Interviewer: The target is a bacterial HMA domain-containing protein, with this sequence: MIQFQVEGMSCNHCVGAITRAVQGVDPAARVTADVPAQSVKVDSGADVQALRAAIEEAGYPVKSAA

The starting binder is a nanobody, numbered sequentially along its chain rather than by an antibody scheme: QVQLVESGGGVVQPGRSLRLSCAASGSIGIVDAVGWYRQAPGKQRELVASIEIFRGRINYADSVKGRFTISRDNSKNTMYLQMNSLKPEDTAVYYCYALILQPLSPSIIEGYTYWGQGTQVTVSS

Predicted complex (target, then binder):
Amino acid sequence: MIQFQVEGMSCNHCVGAITRAVQGVDPAARVTADVPAQSVKVDSGADVQALRAAIEEAGYPVKSAA
Amino acid sequence: QVQLVESGGGVVQPGRSLRLSCAASGSIGIVDAVGWYRQAPGKQRELVASIEIFRGRINYADSVKGRFTISRDNSKNTMYLQMNSLKPEDTAVYYCYALILQPLSPSIIEGYTYWGQGTQVTVSS
Repeated sequence: MIQFQVEGMSCNHCVGAITRAVQGVDPAARVTADVPAQSVKVDSGADVQALRAAIEEAGYPVKSAA
Repeated sequence: QVQLVESGGGVVQPGRSLRLSCAASGSIGIVDAVGWYRQAPGKQRELVASIEIFRGRINYADSVKGRFTISRDNSKNTMYLQMNSLKPEDTAVYYCYALILQPLSPSIIEGYTYWGQGTQVTVSS
């Protein structure tokens, strides 16, 4: 489980976009988003930097990853 | 929970056509995207075609543009992949998928992709 703090996640469609991006790295990943908190949890065994890069390429800068 | 069942795969000669179907059932949340991936032996799974539901955007891999057509019957929770002018390079297991958004609370949304079990398409003379 990897938690990302992101920017620009304002609506449900943002969660869809982030999930699609993460799926490009790990097709089995599950994403849980808290839109007001700008927080994304990714349940995946994939490399954290690969996931971060995918989220940023989708248009959501990553402020931190834990 | 969402279940996806593919059908329509088979063995065909080059230049022929196949139509794949994907029927969805179960507890369906908000559908964000649907589509088809394929995986050939020794290769990574690749996107073939997709529909982004919110904007209605349809995407195709360059290798299938002009030959494959994705469509959806909203009334039947079924999507289709029409595959024309099939080539040996199209040989793969084809998986349908659905990306579902599930509101867990007023502020928490879960995104998860459901996959079918796959259907084999073999294009061989």

Where do they meet?

Designer: The structures and outcomes here are all computed predictions, not measurements. The site spans a target helix, including N12, H13, V15, G16, T19, R20 and Q23, and a strand from R30 to D34. The nanobody's CDR3 runs alongside that strand, with backbone hydrogen bonds from its G111 and I109 to the target's V31 and A33. CDR1 and CDR2 meet the helix.

Interviewer: Mutations are always in the binder, and each candidate builds on the incumbent, the best design so far. Take L to R at position 99, I to V at 109 and E to D at 110. In CDR3, L99 rests on the target's T19 and R20, I109 on N12 and V15, and E110 forms a salt bridge with R30. What happens to binding?

Designer: It is predicted to weaken. D110 keeps the bridge, but V109 loses N12, and R99 brings positive charge close to the target's R20. Repulsion and lost packing may both contribute.

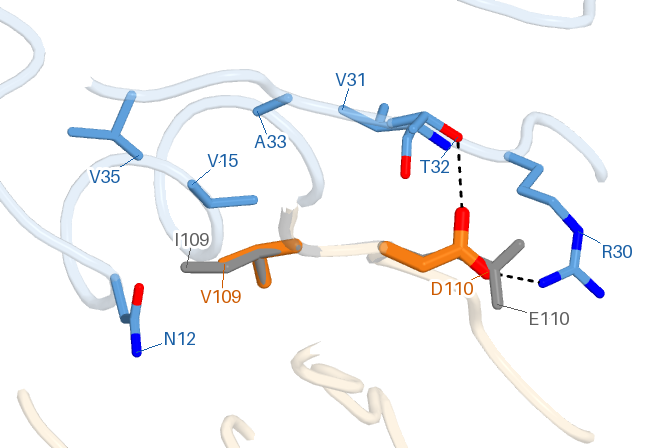
I to V at 109 and E to D at 110 beside target N12, V15 and R30, with old side chains gray, new ones orange and target residues blue. Throughout, dashed lines are the polar contacts of just the one model drawn; only those that persist from model to model count as bonds in the text.

Interviewer: Consider D to A at position 32 in CDR1 and F to R at 54 in CDR2. D32 touches the target's G16 and pairs with R20, while F54 lies against H13. Would this be a better binder?

Designer: No, a far worse one by prediction, with no reliable placement on the target. Removing an acid and an aromatic ring together plausibly loosens the hold on the helix.

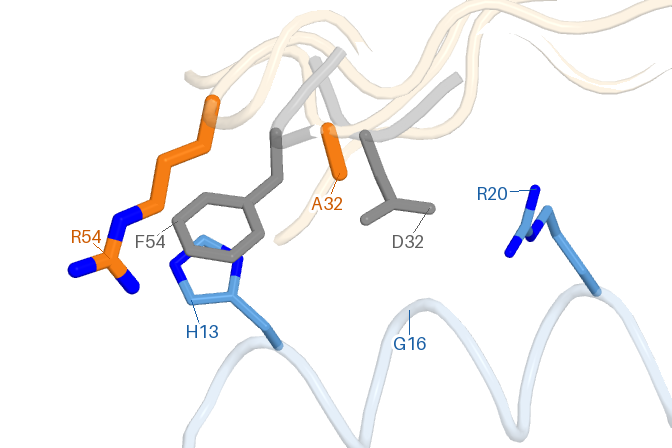
D to A at 32 and F to R at 54, with target H13, G16 and R20.

Interviewer: Assume D to R at position 32, replacing that same partner of R20, and Y to R at 97, where CDR3 grazes the target's Q23. Is binding predicted to drop?

Designer: Yes, steeply, and the binder's position becomes uncertain. I suspect that swapping attraction to R20 for repulsion hurts, though the two mutations can't be separated.

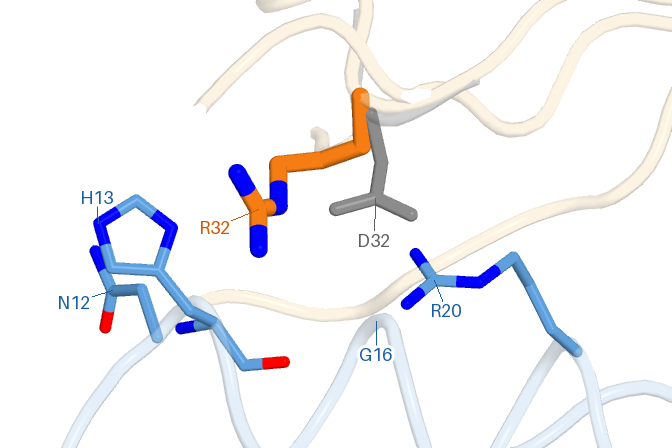
D to R at 32, laid onto the earlier design's pose, with target N12, H13, G16 and R20.

Interviewer: How do E to Q at position 52, P to Y at 103 and S to R at 107 stack up against the incumbent? E52 in CDR2 brushes the target's R20. In CDR3, P103 has no steady contact, and S107 touches P36 and makes a backbone hydrogen bond with V35.

Designer: Ahead in predicted binding, so all three carry forward. Q52 settles against R20, and Y103 hydrogen-bonds to N12. R107 loses the V35 bond but keeps P36 and forms a salt bridge with D34. Added polar pairing probably helps.

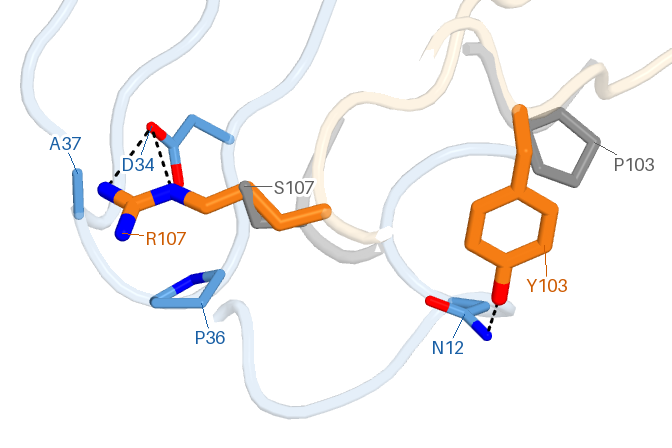
S to R at 107 and P to Y at 103, with target N12, D34 and P36.

Interviewer: How should L to I at position 99, L to P at 101 and I to T at 108 rank? These CDR3 residues cover the target's T19 and R20, V15 and G16, and D34, respectively.

Designer: Far below the incumbent in predicted binding. I99 keeps its contacts, but P101 only skims V15, T108 shifts to the target's T32, and the binder's D32 loses its bridge to R20. Proline may strip away hydrophobic cover and distort the loop.

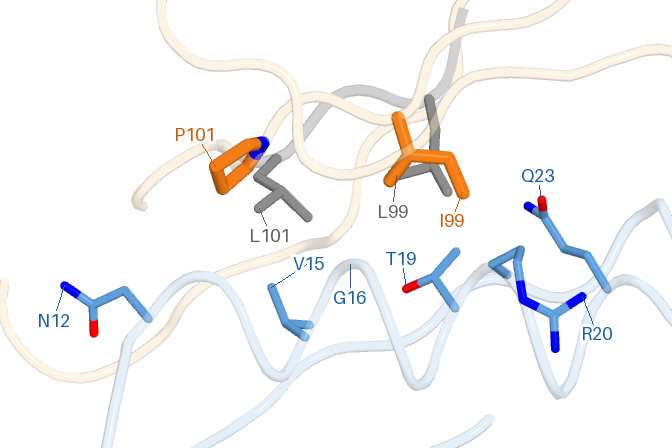
L to I at 99 and L to P at 101, with target V15, G16, T19 and R20.

Interviewer: What do D to V at position 32, I to V at 109 and T to V at 113 do? D32 pairs with the target's R20, I109 meets N12 and V15, and T113 in CDR3 hydrogen-bonds to Q23.

Designer: They greatly weaken predicted binding. V32 hardly reaches the helix, V109 loses N12, and V113 touches Q23 without a hydrogen bond. Valine has neither charge nor hydroxyl, so lost polar links are a likely cost.

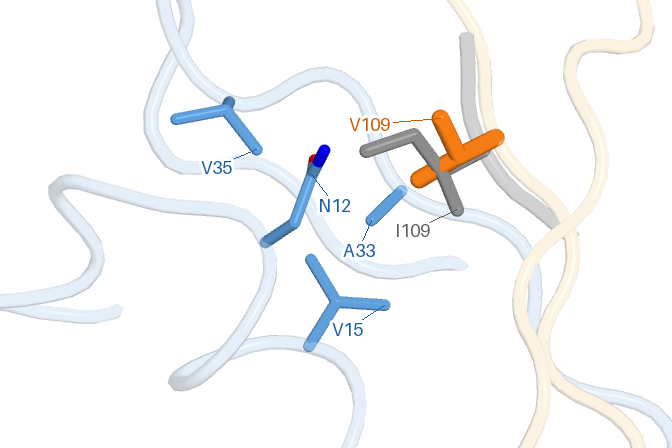
I to V at 109, with target N12, V15, A33 and V35.

Interviewer: Would A to D at position 33 and F to Y at 54 give me a better binder? A33 in CDR1 just reaches the target's R20, and F54 sits against H13.

Designer: Yes, by prediction, and both join the incumbent. D33 adds a salt bridge to R20, while Y54 keeps a ring on H13. The extra charge pairing is the apparent gain, though it isn't tested alone.

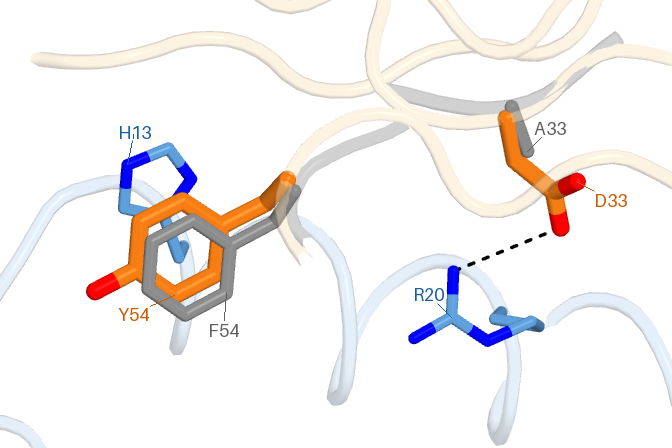
A to D at 33 and F to Y at 54, with target H13 and R20.

Interviewer: Assume I to Y at position 30, L to I at 104 and G to S at 111. I30 in CDR1 and L104 in CDR3 graze the target's N12 and T32, respectively, and G111 pairs with V31 through the backbone. Is binding predicted to drop?

Designer: Yes, sharply. Y30 hydrogen-bonds to H13, I104 changes little, and S111 adds bonds to T19 and V31. Yet the binder's E110 loses its bridge to R30. A side chain at 111 may displace the neighboring loop, outweighing the new bonds.

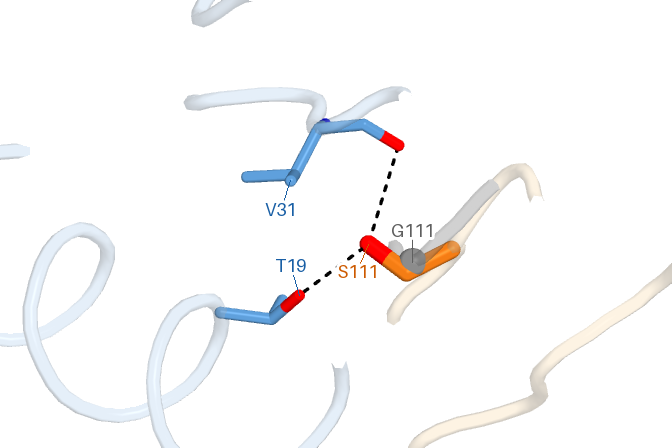
G to S at 111, with target T19 and V31.

Interviewer: How do L to E at position 99, I to Y at 109 and T to L at 113 stack up? L99 covers the target's T19 and R20, I109 meets N12 and V15, and T113 bonds to Q23.

Designer: Far behind in the prediction, with no dependable binding arrangement. A charge at a packing position, a bulky ring at 109 and a missing hydroxyl are all possible causes.

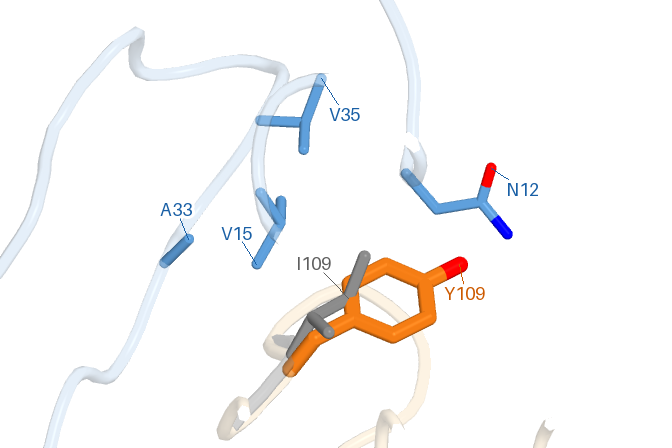
I to Y at 109, with target N12, V15, A33 and V35.

Interviewer: Where would you rank D to Q at position 32, Q to E at 52 and Y to W at 114? D32 and Q52 both meet the target's R20, and Y114 in CDR3 brushes R30.

Designer: Below the incumbent in predicted binding. E52 still touches R20, W114 finds no steady partner, and Q32 only grazes H13 and G16. Position 32 gives up its salt bridge with little in return, which may explain the decline.

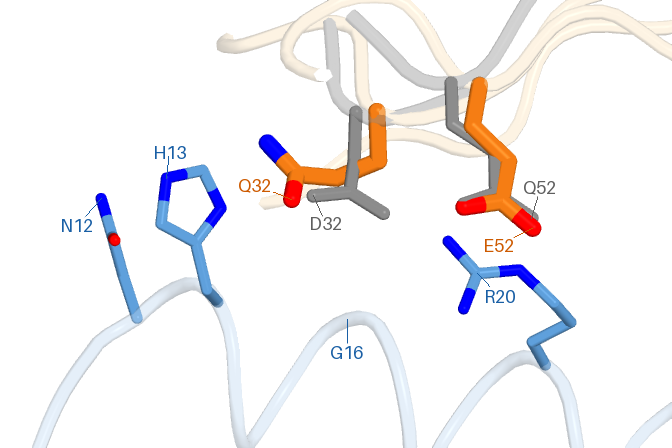
D to Q at 32 and Q to E at 52, with target H13, G16 and R20.

Interviewer: What do R to W at position 107 and G to Y at 111 do? R107 bridges to the target's D34 and touches P36, and G111 pairs with V31.

Designer: Predicted binding falls heavily, and no convincing complex emerges. Tryptophan cannot form the salt bridge, and tyrosine probably needs more room than glycine's place offers.

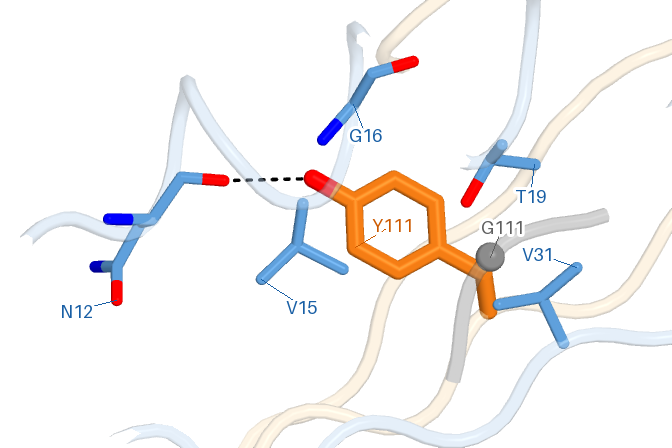
G to Y at 111, with target V15, T19 and V31.

Interviewer: Would D to Y at position 32 and T to S at 113 make a better binder? D32 bridges to the target's R20, and T113 hydrogen-bonds to Q23.

Designer: Yes, it is predicted to be better, and both are kept. Y32 lies against H13 and G16 and hydrogen-bonds to the H13 backbone, while S113 preserves the Q23 bond. With the binder's D33 pairing with R20, position 32 seems free to trade charge for packing.

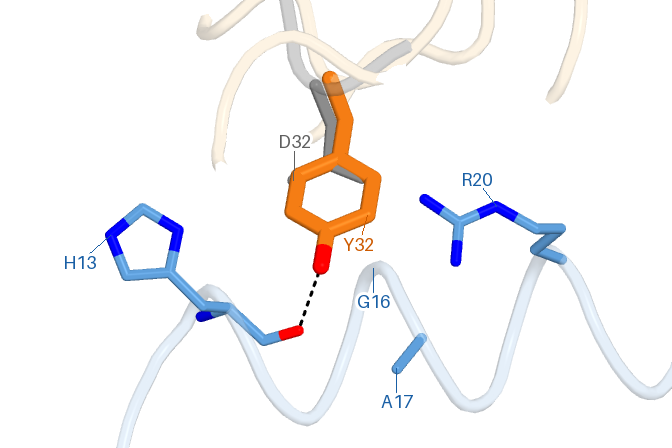
D to Y at 32, with target H13, G16, A17 and R20.

Interviewer: Assume Y to W at position 32 and G to V at 111, replacing that ring on H13 and G16 and the glycine opposite V31. Is binding predicted to drop?

Designer: Yes, by a lot. W32 extends to A17 and R20, and V111 presses on T19 and V31. But the binder's L101 loses V15 and G16, and Q52 loses R20. The added bulk may prop the surfaces apart.

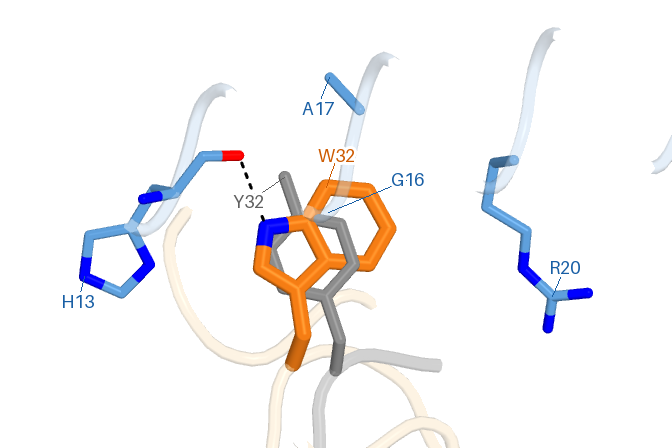
Y to W at 32, with target H13, G16, A17 and R20.

Interviewer: How do I to V at position 108 and E to D at 110 stack up? I108 touches the target's D34, and E110 pairs with R30.

Designer: Roughly level in predicted binding, so the incumbent stays. V108 still touches D34, and D110 keeps the bridge while adding a hydrogen bond to the target's T32. Shorter side chains of the same chemistry appear to suffice here.

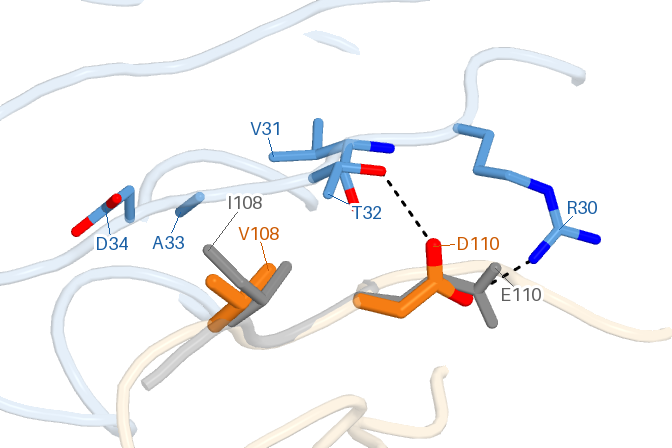
I to V at 108 and E to D at 110, with target R30, T32 and D34.

Interviewer: How should I to Y at position 30 and I to R at 108 rank? I30 skims the target's N12, and I108 rests on D34.

Designer: Below the incumbent, by prediction. Y30 reaches H13, but R108 makes no salt bridge with D34 and only brushes the target's T32 and A33. Lost packing may be the cost, although Y30 could share the blame.

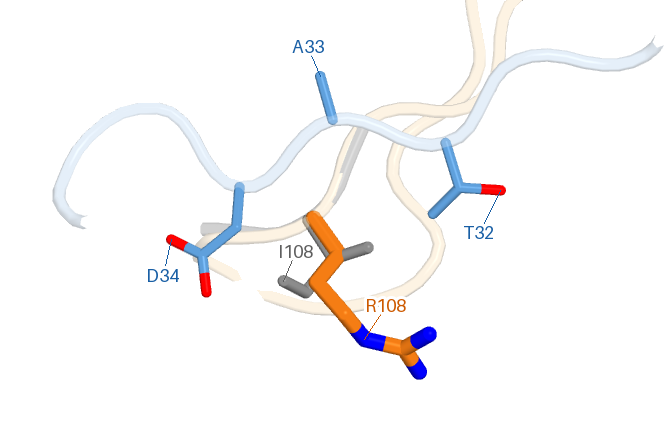
I to R at 108, with target T32, A33 and D34.

Interviewer: What do Y to G at position 103, I to F at 109 and G to N at 111 do? Y103 now only grazes the target's N12, I109 meets N12 and V15, and G111 pairs with V31.

Designer: They severely weaken predicted binding, leaving the placement unresolved. Enlarging both residues that pair with the target's strand may cause crowding, and glycine at 103 may loosen the loop.

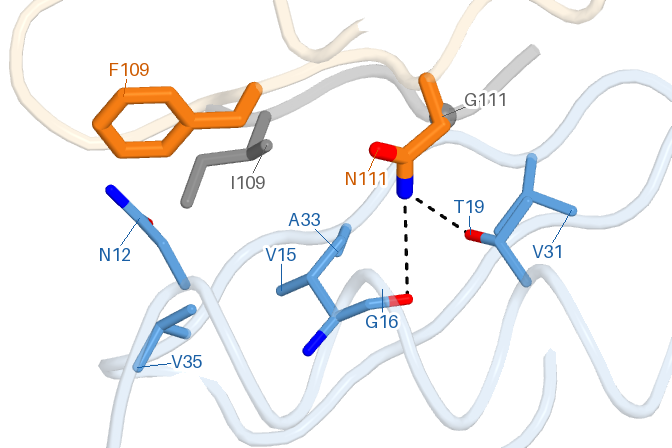
I to F at 109 and G to N at 111, with target V15, T19, V31 and A33.

Interviewer: Would Y to R at position 54 and Y to W at 103 give me a better binder? Y54 lies on the target's H13, and Y103 brushes N12.

Designer: No, a worse one by prediction. R54 touches and hydrogen-bonds to H13, and W103 sits against N12. Those contacts don't explain the decline.

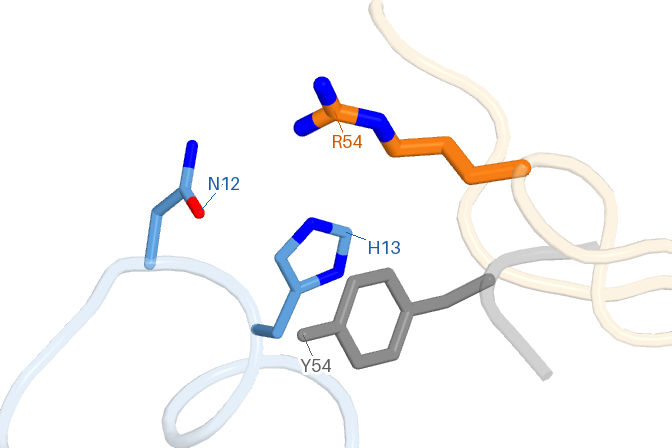
Y to R at 54, with target N12 and H13.

Interviewer: Which design is best overall?

Designer: The one carrying Y32, D33, Q52, Y54, Y103, R107 and S113. It has a confident modelled interface and far better predicted binding than the start. Its sequence is: QVQLVESGGGVVQPGRSLRLSCAASGSIGIVYDVGWYRQAPGKQRELVASIQIYRGRINYADSVKGRFTISRDNSKNTMYLQMNSLKPEDTAVYYCYALILQYLSPRIIEGYSYWGQGTQVTVSS

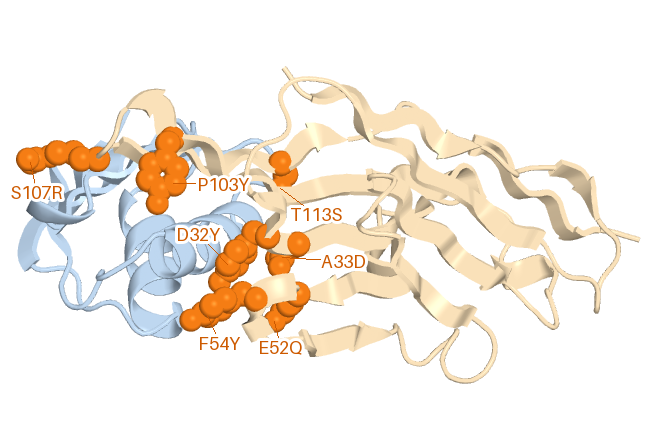
The final complex, with the target pale blue, the binder pale orange and side chains that differ from the start as orange spheres.

Interviewer: So what does this target want from a binder?

Designer: Since the mutations come in groups, single-position preferences are inferences. Along the target's strand, the predictions favor backbone pairing through the binder's I109 and G111, an acid at 110 for R30, and arginine at 107 with a branched hydrophobic residue at 108 beside D34.

On the helix, they favor tyrosines at 32 and 54 against H13, aspartate at 33 and glutamine at 52 for R20, leucines at 99 and 101 covering V15 through R20, and a small hydroxyl side chain at 113 for Q23.

They argue against positive charge near R20, proline at 101, resizing I109 and any side chain at 111. New contacts are also worth avoiding when they come at the expense of the packing and salt bridges around them.